# Designing an antibody against a HypC-family chaperone

The target is a HypC/HybG/HupF family hydrogenase formation chaperone from the Patescibacteria group.

Target sequence: MCVTFPGKIISKKGMTAVVESNGRKVEIKIDAVPDVKKEDWILVYGDLALKRMSKKEAEETIKILSND

Starting antibody Fv, each chain numbered sequentially: VH: QVQLVQSGAEVKKPGASVKVSCKASGYTFPYLLYSWVRQAPGQGIEWMGWIELDEGETNYAQKVQGRVTMTTDRSTSTAYMDLRSLRSDDTAVYYCARGWYFRVGPTLIANPMAVWGQGTTVTVSS VL: DVVMTQSPLSLPVTLGQPASISCRSSQSLVDKYGINALNWFQQRPGQSPRRLIYKASNRSSGVPDRFSGSGSGTDFTLKISRVEAEDVGFYYCMQDVQSPWTFGGGTKVEIK

Structure prediction before any mutation:
């Protein structure tokens, strides 16, 4: 299990979002990226969304982290 | 699979310099982080610093600050560590190790040293 | 500098039995996002180190599940559930919460 992994926003409620990350759906705090929308990619670190990612950046990062 | 191959062993006199290379094979990624450590004979591991690939930012241990320069060459996927003004207590095996990082504003969050080179023995003697 | 203290210094073990290595830091290793920046490395005789665990409890790819890391703050543990012959060597903890990054002094694991 990787503590740092790209995730895709599934739904958003206030400053929390449900994010699909590394094959799981997790609740993530989005205080640092409050403008994210459904289908946006973000970098997950613990229970936080740290920054937005492009789809290309997220896919490249997934390849790296999946091979560690 | 990623592999790091370092340059060969070196024997140097005090006052000389050494430049160790660390060539990566396999995938590349803009947010890679190369760390350099050393291990004196029969001793533990000492961190020397890191260089990150995207902007070339470095962070050096104070003990070697002023004598070390870390660089990268993207075209050859090679990291370098140049240690100057060598002393006998610089005798060690030098390792490069590669990880990755992410930035959040000015903060760098590392996932360090996931892959290691084979080591380069540097002997400094008169 | 963050001082990393490992215990025991030498750990003789019996094949098939559990082993436990402690790492204590002079300061909290929790970063500003609440994550413990503590890593474990194995160095087999004559080999380069390899990373076993990152962020206190996450196994690196290819590391057998008999290795596990736990702990938080200033106290961390690496456990080997059933020691195998290839587990002989030195084990080091390392913090990357602040510069300079610092390693523990190492723990030698050997078969009795």
């Amino acid at each position: 299990m990787c503590v740092t992994f790209p995730g895709k926003i599934i739904s958003k409620k206030g400053m929390t979002a449900v994010v699909e990350s590394n094959g799981r759906k997790v609740e993530i705090k989005i205080d640092a990226v409050p403008d994210v929308k459904k289908e946006d990619w973000i970098l997950v670190y613990g229970d936080l969304a740290l920054k937005r990612m492009s789809k290309k950046e997220a896919e490249e990062t997934i390849k790296i982290l999946s091979n560690d | 699979q990623v592999q790091l191959v370092q340059s060969g062993a070196e024997v140097k006199k005090p006052g000389a310099s050494v430049k160790v290379s660390c060539k990566a094979s396999g995938y590349t990624f803009p947010y890679l982080l190369y760390s350099w450590v050393r291990q004196a004979p029969g001793q533990g591991i000492e961190w020397m610093g890191w260089i990150e690939l995207d902007e070339g930012e470095t962070n050096y241990a104070q003990k070697v600050q002023g004598r070390v320069t870390m660089t990268t060459d993207r075209s050859t996927s090679t990291a370098y560590m140049d240690l100057r003004s060598l002393r006998s207590d610089d005798t060690a095996v030098y390792y490069c190790a590669r990880g990755w990082y992410f930035r959040v504003g000015p903060t760098l969050i590392a996932n360090p040293m996931a892959v290691w080179g084979q080591g380069t023995t540097v002997t400094v003697s008169s | 500098d963050v001082v990393m203290t490992q215990s025991p210094l030498s750990l003789p073990v019996t094949l098939g039995q559990p082993a436990s290595i402690s790492c204590r830091s002079s300061q909290s290793l929790v970063d500003k996002y609440g994550i413990n920046a503590l890593n474990w490395f194995q160095q087999r005789p004559g080999q380069s180190p390899r990373r076993l665990i990152y962020k206190a409890s996450n196994r690196s790819s290819g590391v057998p599940d008999r290795f596990s890391g736990s702990g938080s703050g200033t106290d961390f543990t690496l456990k080997i559930s059933r020691v195998e012959a290839e587990d002989v060597g030195f084990y080091y903890c390392m913090q990357d919460v602040q510069s300079p990054w610092t390693f523990g002094g190492g723990t030698k694991v050997e078969i009795k």

All structures and binding changes described here are computational predictions, not experimental observations.

## Around the target's C-terminal helix

The first mutant puts tyrosine in place of heavy Trp100, which touches target Thr4, Ile64 and Leu65. It also has leucine for light Tyr54, beside target Cys2, and lysine for light Ser61, beside target Asp68. It is far superior by the score and becomes the baseline. Tyr100 trades Thr4 for Asp68, Leu54 meets Val3, and Lys61 hydrogen-bonds to the Ser66 backbone. A better grip on the target's acidic end may explain the gain.

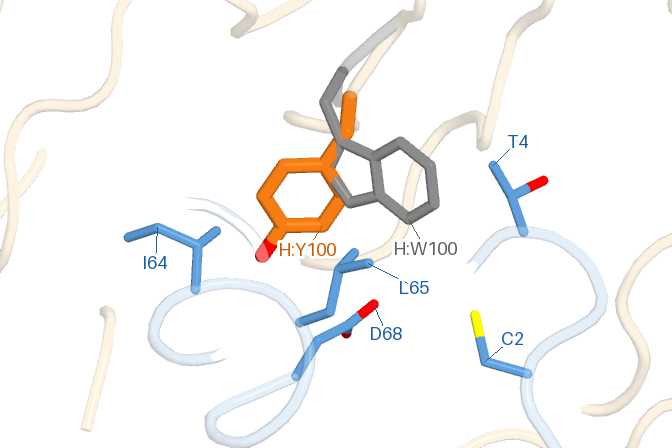
Tyrosine (new, orange) in place of heavy Trp100 (old, gray), with target Thr4, Ile64, Leu65 and Asp68 in blue. Here and below, any dashes link polar atoms that lie close in one sampled model; the text counts only contacts that most of the models share.

## The surface around target Tyr45

Next, methionine replaces light Ile35, which lies against target Val3 and Tyr45. Alanine replaces heavy Thr28, which has no lasting contact, and tryptophan replaces heavy Arg103, whose backbone bonds to target Lys51. The result is level with the baseline, which stays. Met35 touches Tyr45 and Gly46, and the Lys51 bond survives, presumably because it needs no particular side chain.

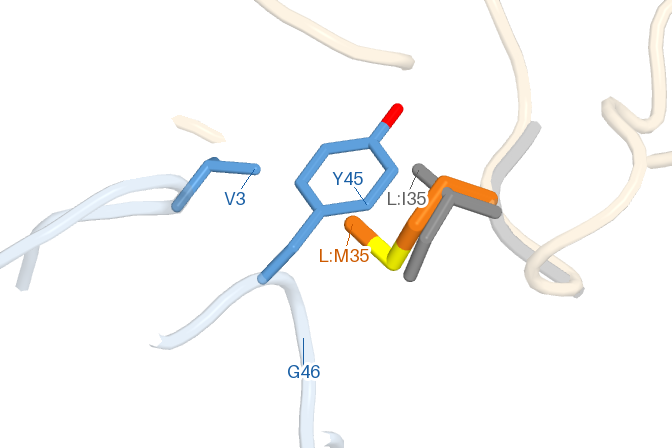
Methionine in place of light Ile35, with target Val3, Tyr45 and Gly46.

Asparagines now replace heavy Tyr27 and Phe29, which both rest on the target helix at Ile64. Leucine replaces heavy Ile109, on target Tyr45, and methionine replaces light Tyr33, which covers target Tyr45, Leu48 and Leu50. By the score this mutant is far inferior, and it cannot be placed reliably. Losing three aromatic rings probably leaves too little to cover these hydrophobic surfaces.

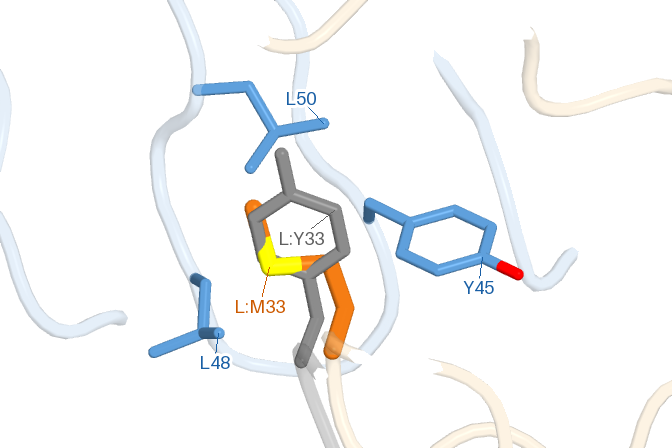
Methionine in place of light Tyr33, with target Tyr45, Leu48 and Leu50.

Another mutant tries leucine in place of light Tyr33, serine for light Lys55, which touches target Val3, and aspartate for heavy Tyr31, which grazes target Glu57. It too is far inferior, with no dependable binding geometry. Leucine may be too small to span the patch, and aspartate may repel Glu57.

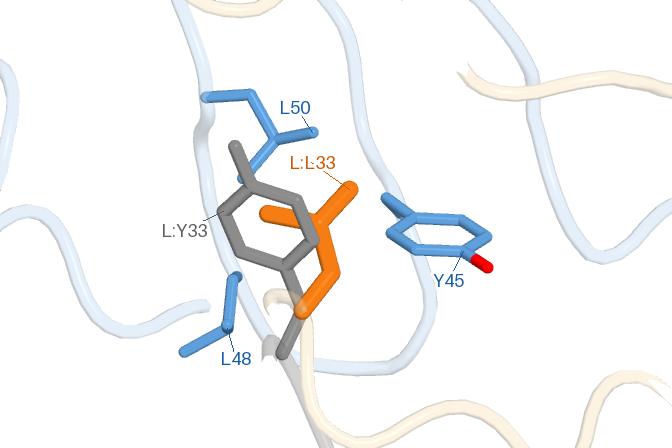
Leucine in place of light Tyr33, overlaid on the baseline pose, with target Tyr45, Leu48 and Leu50.

Phenylalanine then takes the place of light Ile35, on target Val3 and Tyr45, while heavy Tyr100 and light Lys61, both against target Asp68, revert to tryptophan and serine. The score rates this far inferior. Phe35 touches Tyr45 and Gly46, Trp100 keeps only Ile64, and Ser61 bonds to the backbone of Asp68 instead of Ser66. Leu54 remains, suggesting it cannot sustain the earlier gain alone.

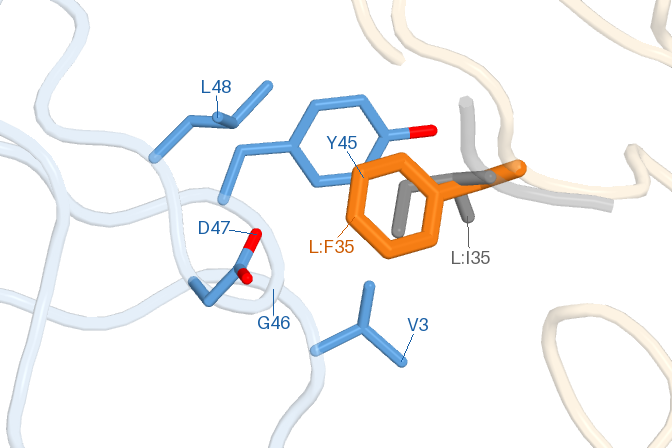
Phenylalanine in place of light Ile35, with target Val3, Tyr45 and Gly46.

Leucine in place of light Tyr33 returns, now with asparagine for light Asp31, which hydrogen-bonds to target Tyr45, and threonine for heavy Tyr27, which touches target Ile64 and bonds to Asn67. This mutant is far inferior, and its placement is uncertain. Asparagine is a weaker hydrogen-bond acceptor than aspartate, though the lost rings could matter more.

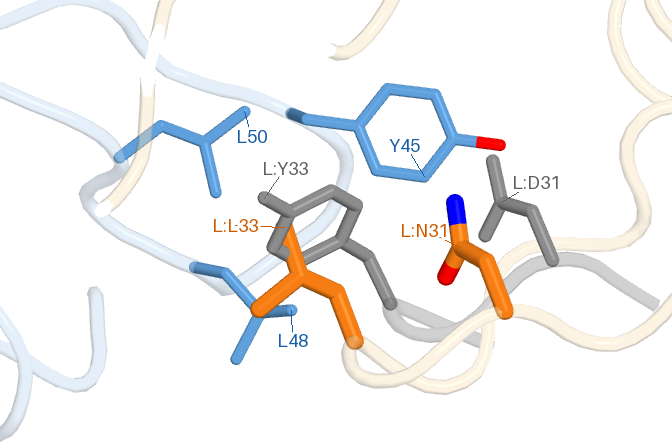
Leucine and asparagine in place of light Tyr33 and Asp31, with target Tyr45, Leu48 and Leu50.

## Target Asp68 and the heavy CDR3 loop

Arginine goes in place of both heavy Ala114, which skims target Asp68, and light Lys61, which bonds to the target Ser66 backbone. Glutamine replaces heavy Leu53 and leucine replaces light Ala37, neither previously in stable contact. Superior by the score, this becomes the baseline. Arg114 forms a salt bridge with Asp68, Arg61 keeps the Ser66 bond, Leu37 brushes Tyr45, and Gln53 stays clear. The new charge pair plausibly outweighs light Ile35 and Leu54 slipping off Val3.

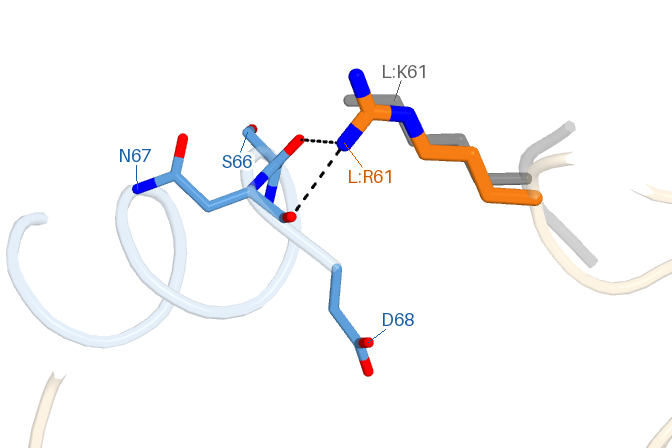
Arginine in place of light Lys61, with target Ser66, Asn67 and Asp68.

Three residues touching target Tyr45 change together: glutamine in place of heavy Ile109, tyrosine for light Asp31, and leucine for light Ile35. The outcome is far inferior by the score, without a trustworthy pose. Tyr45 probably suits nonpolar neighbours and a compact partner for its hydroxyl.

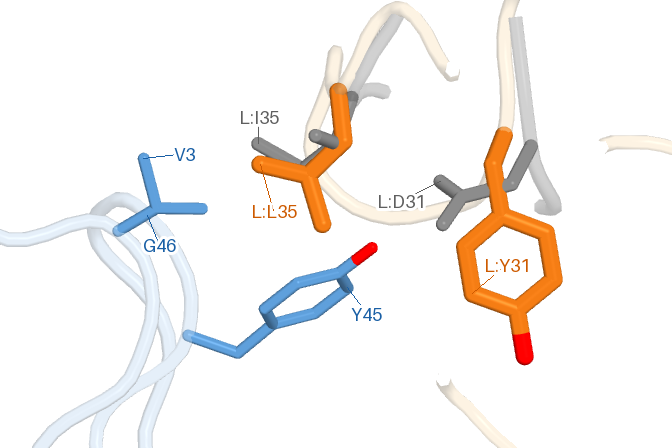
Leucine and tyrosine in place of light Ile35 and Asp31, overlaid on the baseline pose, with target Val3, Tyr45 and Gly46.

Arginine next replaces heavy Tyr100, which lies on target Ile64 and Leu65 and now hydrogen-bonds to Asp68. Leucine replaces heavy Arg103, by target Lys51, and threonine replaces light Ile35, on target Tyr45. The mutant is far inferior, and no convincing complex emerges. Despite Asp68 nearby, position 100 may need a ring against the helix more than a charge.

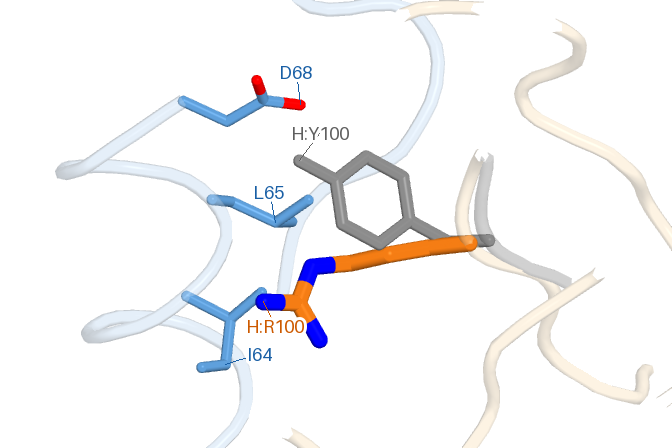
Arginine in place of heavy Tyr100, overlaid on the baseline pose, with target Ile64, Leu65 and Asp68.

The heavy chain then takes lysine in place of Arg103, by target Lys51, aspartate for Asn111, which has no regular contact, and arginine for Val115, just within reach of target Asp68. The score finds this superior, and all three carry forward into the baseline. Lys103 retains the backbone bond and Asp111 grazes Leu65. Arg115 takes up the salt bridge with Asp68, heavy Val2 also meets Asp68, and Arg114 bonds to the Leu65 and Asp68 backbone. Enclosing the chain end this way is the likeliest benefit.

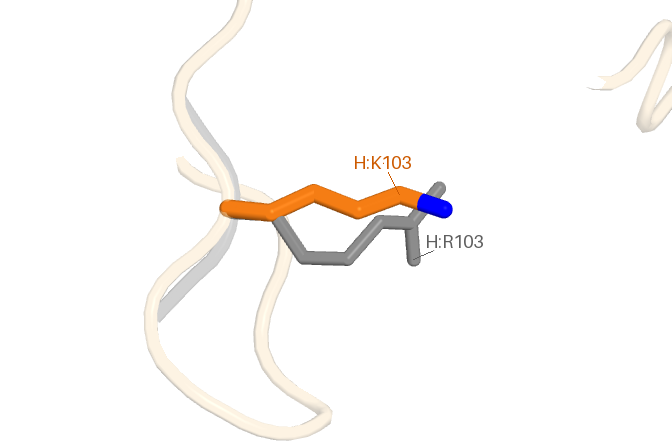
Lysine in place of heavy Arg103, with no target residue near enough to show.

## The helix face and the neighbouring strands

Leucine replaces heavy Tyr27, now against target Lys63 and Ile64, while valine and threonine replace light Asp31 and Ile35, both on target Tyr45. This is far inferior by the score. Leu27 and Val31 lose steady contact, and Thr35 only brushes Tyr45 and Leu48. The antibody shifts, gaining bonds to Asp68, Tyr45 and Thr4 but shedding helix contacts at Glu60, Thr61 and Ile64. The new polar links apparently cannot make up for the lost packing.

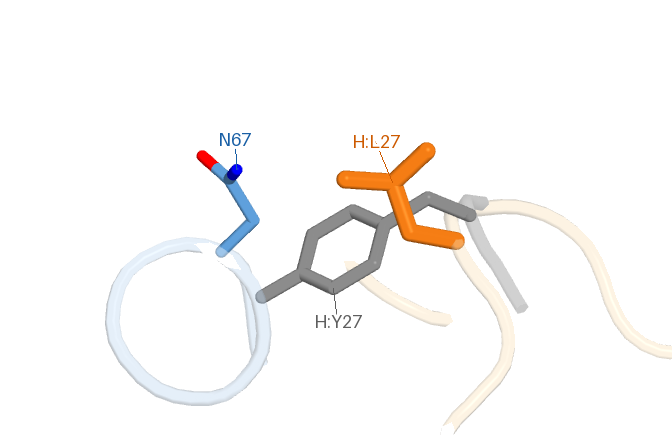
Leucine in place of heavy Tyr27, with the baseline antibody overlaid on the mutant's pose, beside target Asn67.

In the heavy chain, histidine replaces Phe29 and lysine replaces Tyr100, both on the target helix. Tyrosine replaces Phe102, which touches target Thr4, Leu43 and Thr61, and tryptophan replaces Asp111, at the edge of target Leu65. The combination proves far inferior, with an unresolved binding mode. Polar groups may be costly to bury here, and tryptophan may crowd the loop.

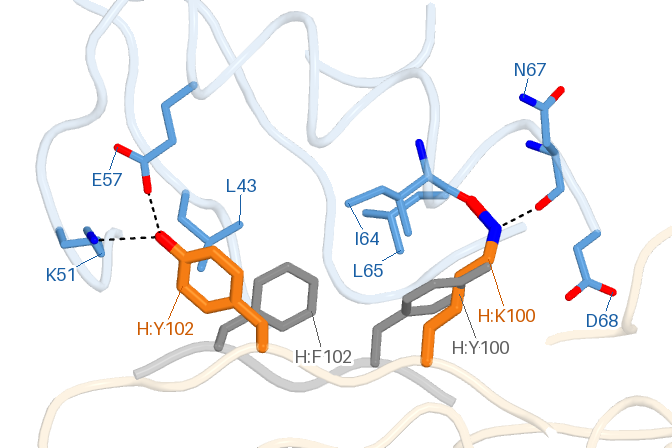
Tyrosine and lysine in place of heavy Phe102 and Tyr100, with target Leu43, Ile64, Leu65 and Asp68.

The light chain receives aspartate in place of Ile35, on target Tyr45, tryptophan for Leu54, back on target Val3, and tyrosine for Arg61, bonded to the target Ser66 backbone. Again the mutant is far inferior and cannot be positioned with confidence. Burying a charge against Tyr45 is one possible cause, and added bulk another.

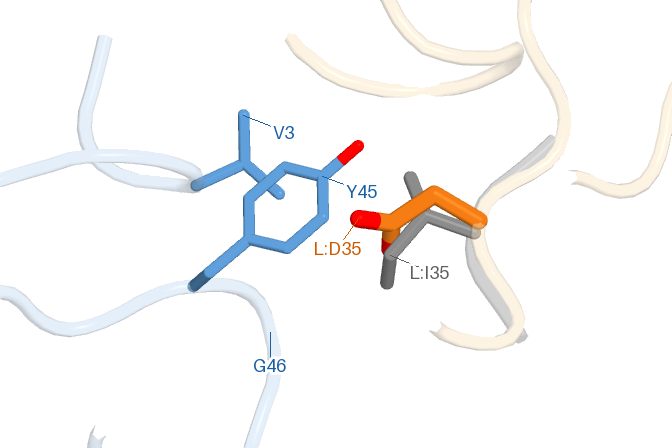
Aspartate in place of light Ile35, overlaid on the baseline pose, with target Val3, Tyr45 and Gly46.

Leucine in place of heavy Phe102, on target Thr4, Leu43 and Thr61, comes with two light-chain charge reversals: lysine for Asp31, at target Tyr45, and glutamate for Arg61, at target Ser66. The score marks it far inferior, and the pose is unreliable. Leucine likely fills less space, lysine cannot accept the Tyr45 hydrogen bond, and glutamate may repel Asp68.

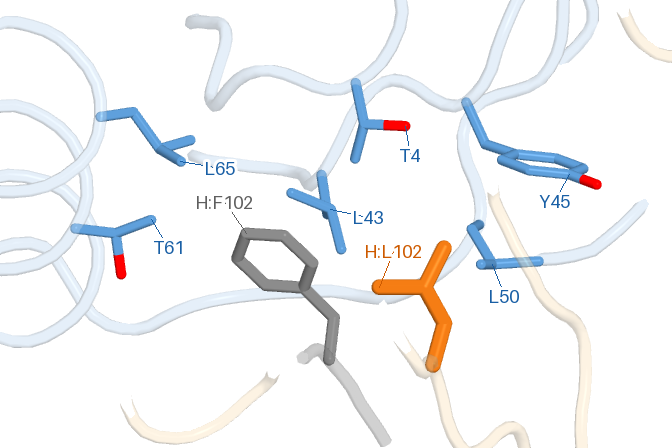
Leucine in place of heavy Phe102, with target Thr4, Leu43, Tyr45 and Thr61.

## The backbone from target Leu65 to Asp68

Lysine replaces heavy Arg114, bonded to the target Leu65 and Asp68 backbone, and serine replaces light Arg61, bonded to that of Ser66. Aspartate replaces heavy Pro106, which has no persistent contact. This mutant is inferior by the score, though less drastically. Lys114 keeps Asp68 but loses Leu65, Ser61 merely grazes Asp68, and heavy Tyr27 leaves Lys63. Asp106 stays out of contact. Arginine's long reach and branched tip probably hold this stretch of backbone better.

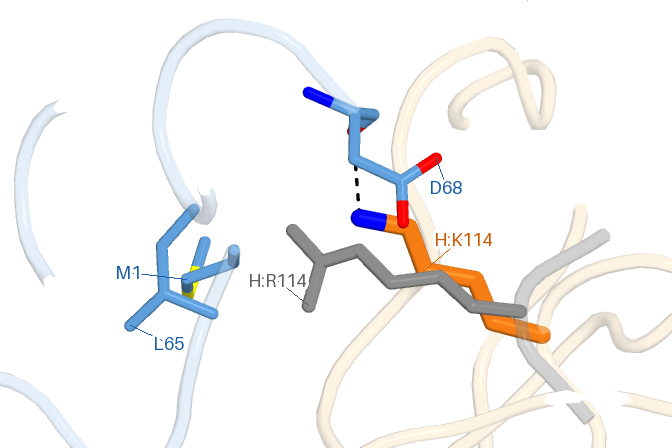
Lysine in place of heavy Arg114, with target Met1, Leu65 and Asp68.

## What this target wants

The best design combines heavy Gln53, Tyr100, Lys103, Asp111, Arg114 and Arg115 with light Leu37, Leu54 and Arg61. It is far superior to the start by the score, and its interface is predicted with confidence.

Its sequence: VH: QVQLVQSGAEVKKPGASVKVSCKASGYTFPYLLYSWVRQAPGQGIEWMGWIEQDEGETNYAQKVQGRVTMTTDRSTSTAYMDLRSLRSDDTAVYYCARGYYFKVGPTLIADPMRRWGQGTTVTVSS VL: DVVMTQSPLSLPVTLGQPASISCRSSQSLVDKYGINLLNWFQQRPGQSPRRLILKASNRSRGVPDRFSGSGSGTDFTLKISRVEAEDVGFYYCMQDVQSPWTFGGGTKVEIK

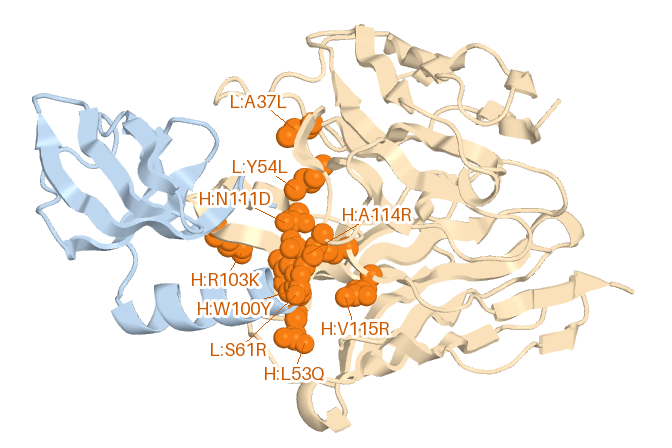
The whole complex, with the target pale blue, the antibody pale orange and side chains that differ from the start as orange spheres.

Because mutations always come in groups, no single residue's contribution is isolated. Still, the predictions favor aromatic rings at heavy 27, 29, 100 and 102, covering the target helix and neighbouring Thr4 and Leu43. Tyrosine at 100 can also bond to Asp68.

Around target Tyr45, Leu48 and Leu50, they favor light Tyr33, light Asp31 as a hydrogen-bond partner, and nonpolar heavy Val104 and Ile109. Light 35 accepts isoleucine or methionine. At the target's acidic end, they favor arginines at heavy 114 and 115 and a long basic residue at light 61. Heavy 103 bonds through its backbone and appears more tolerant.

The predictions argue against shrinking the aromatics, putting polar side chains on the hydrophobic patches, replacing light Asp31, or removing positive charge near target Asp68.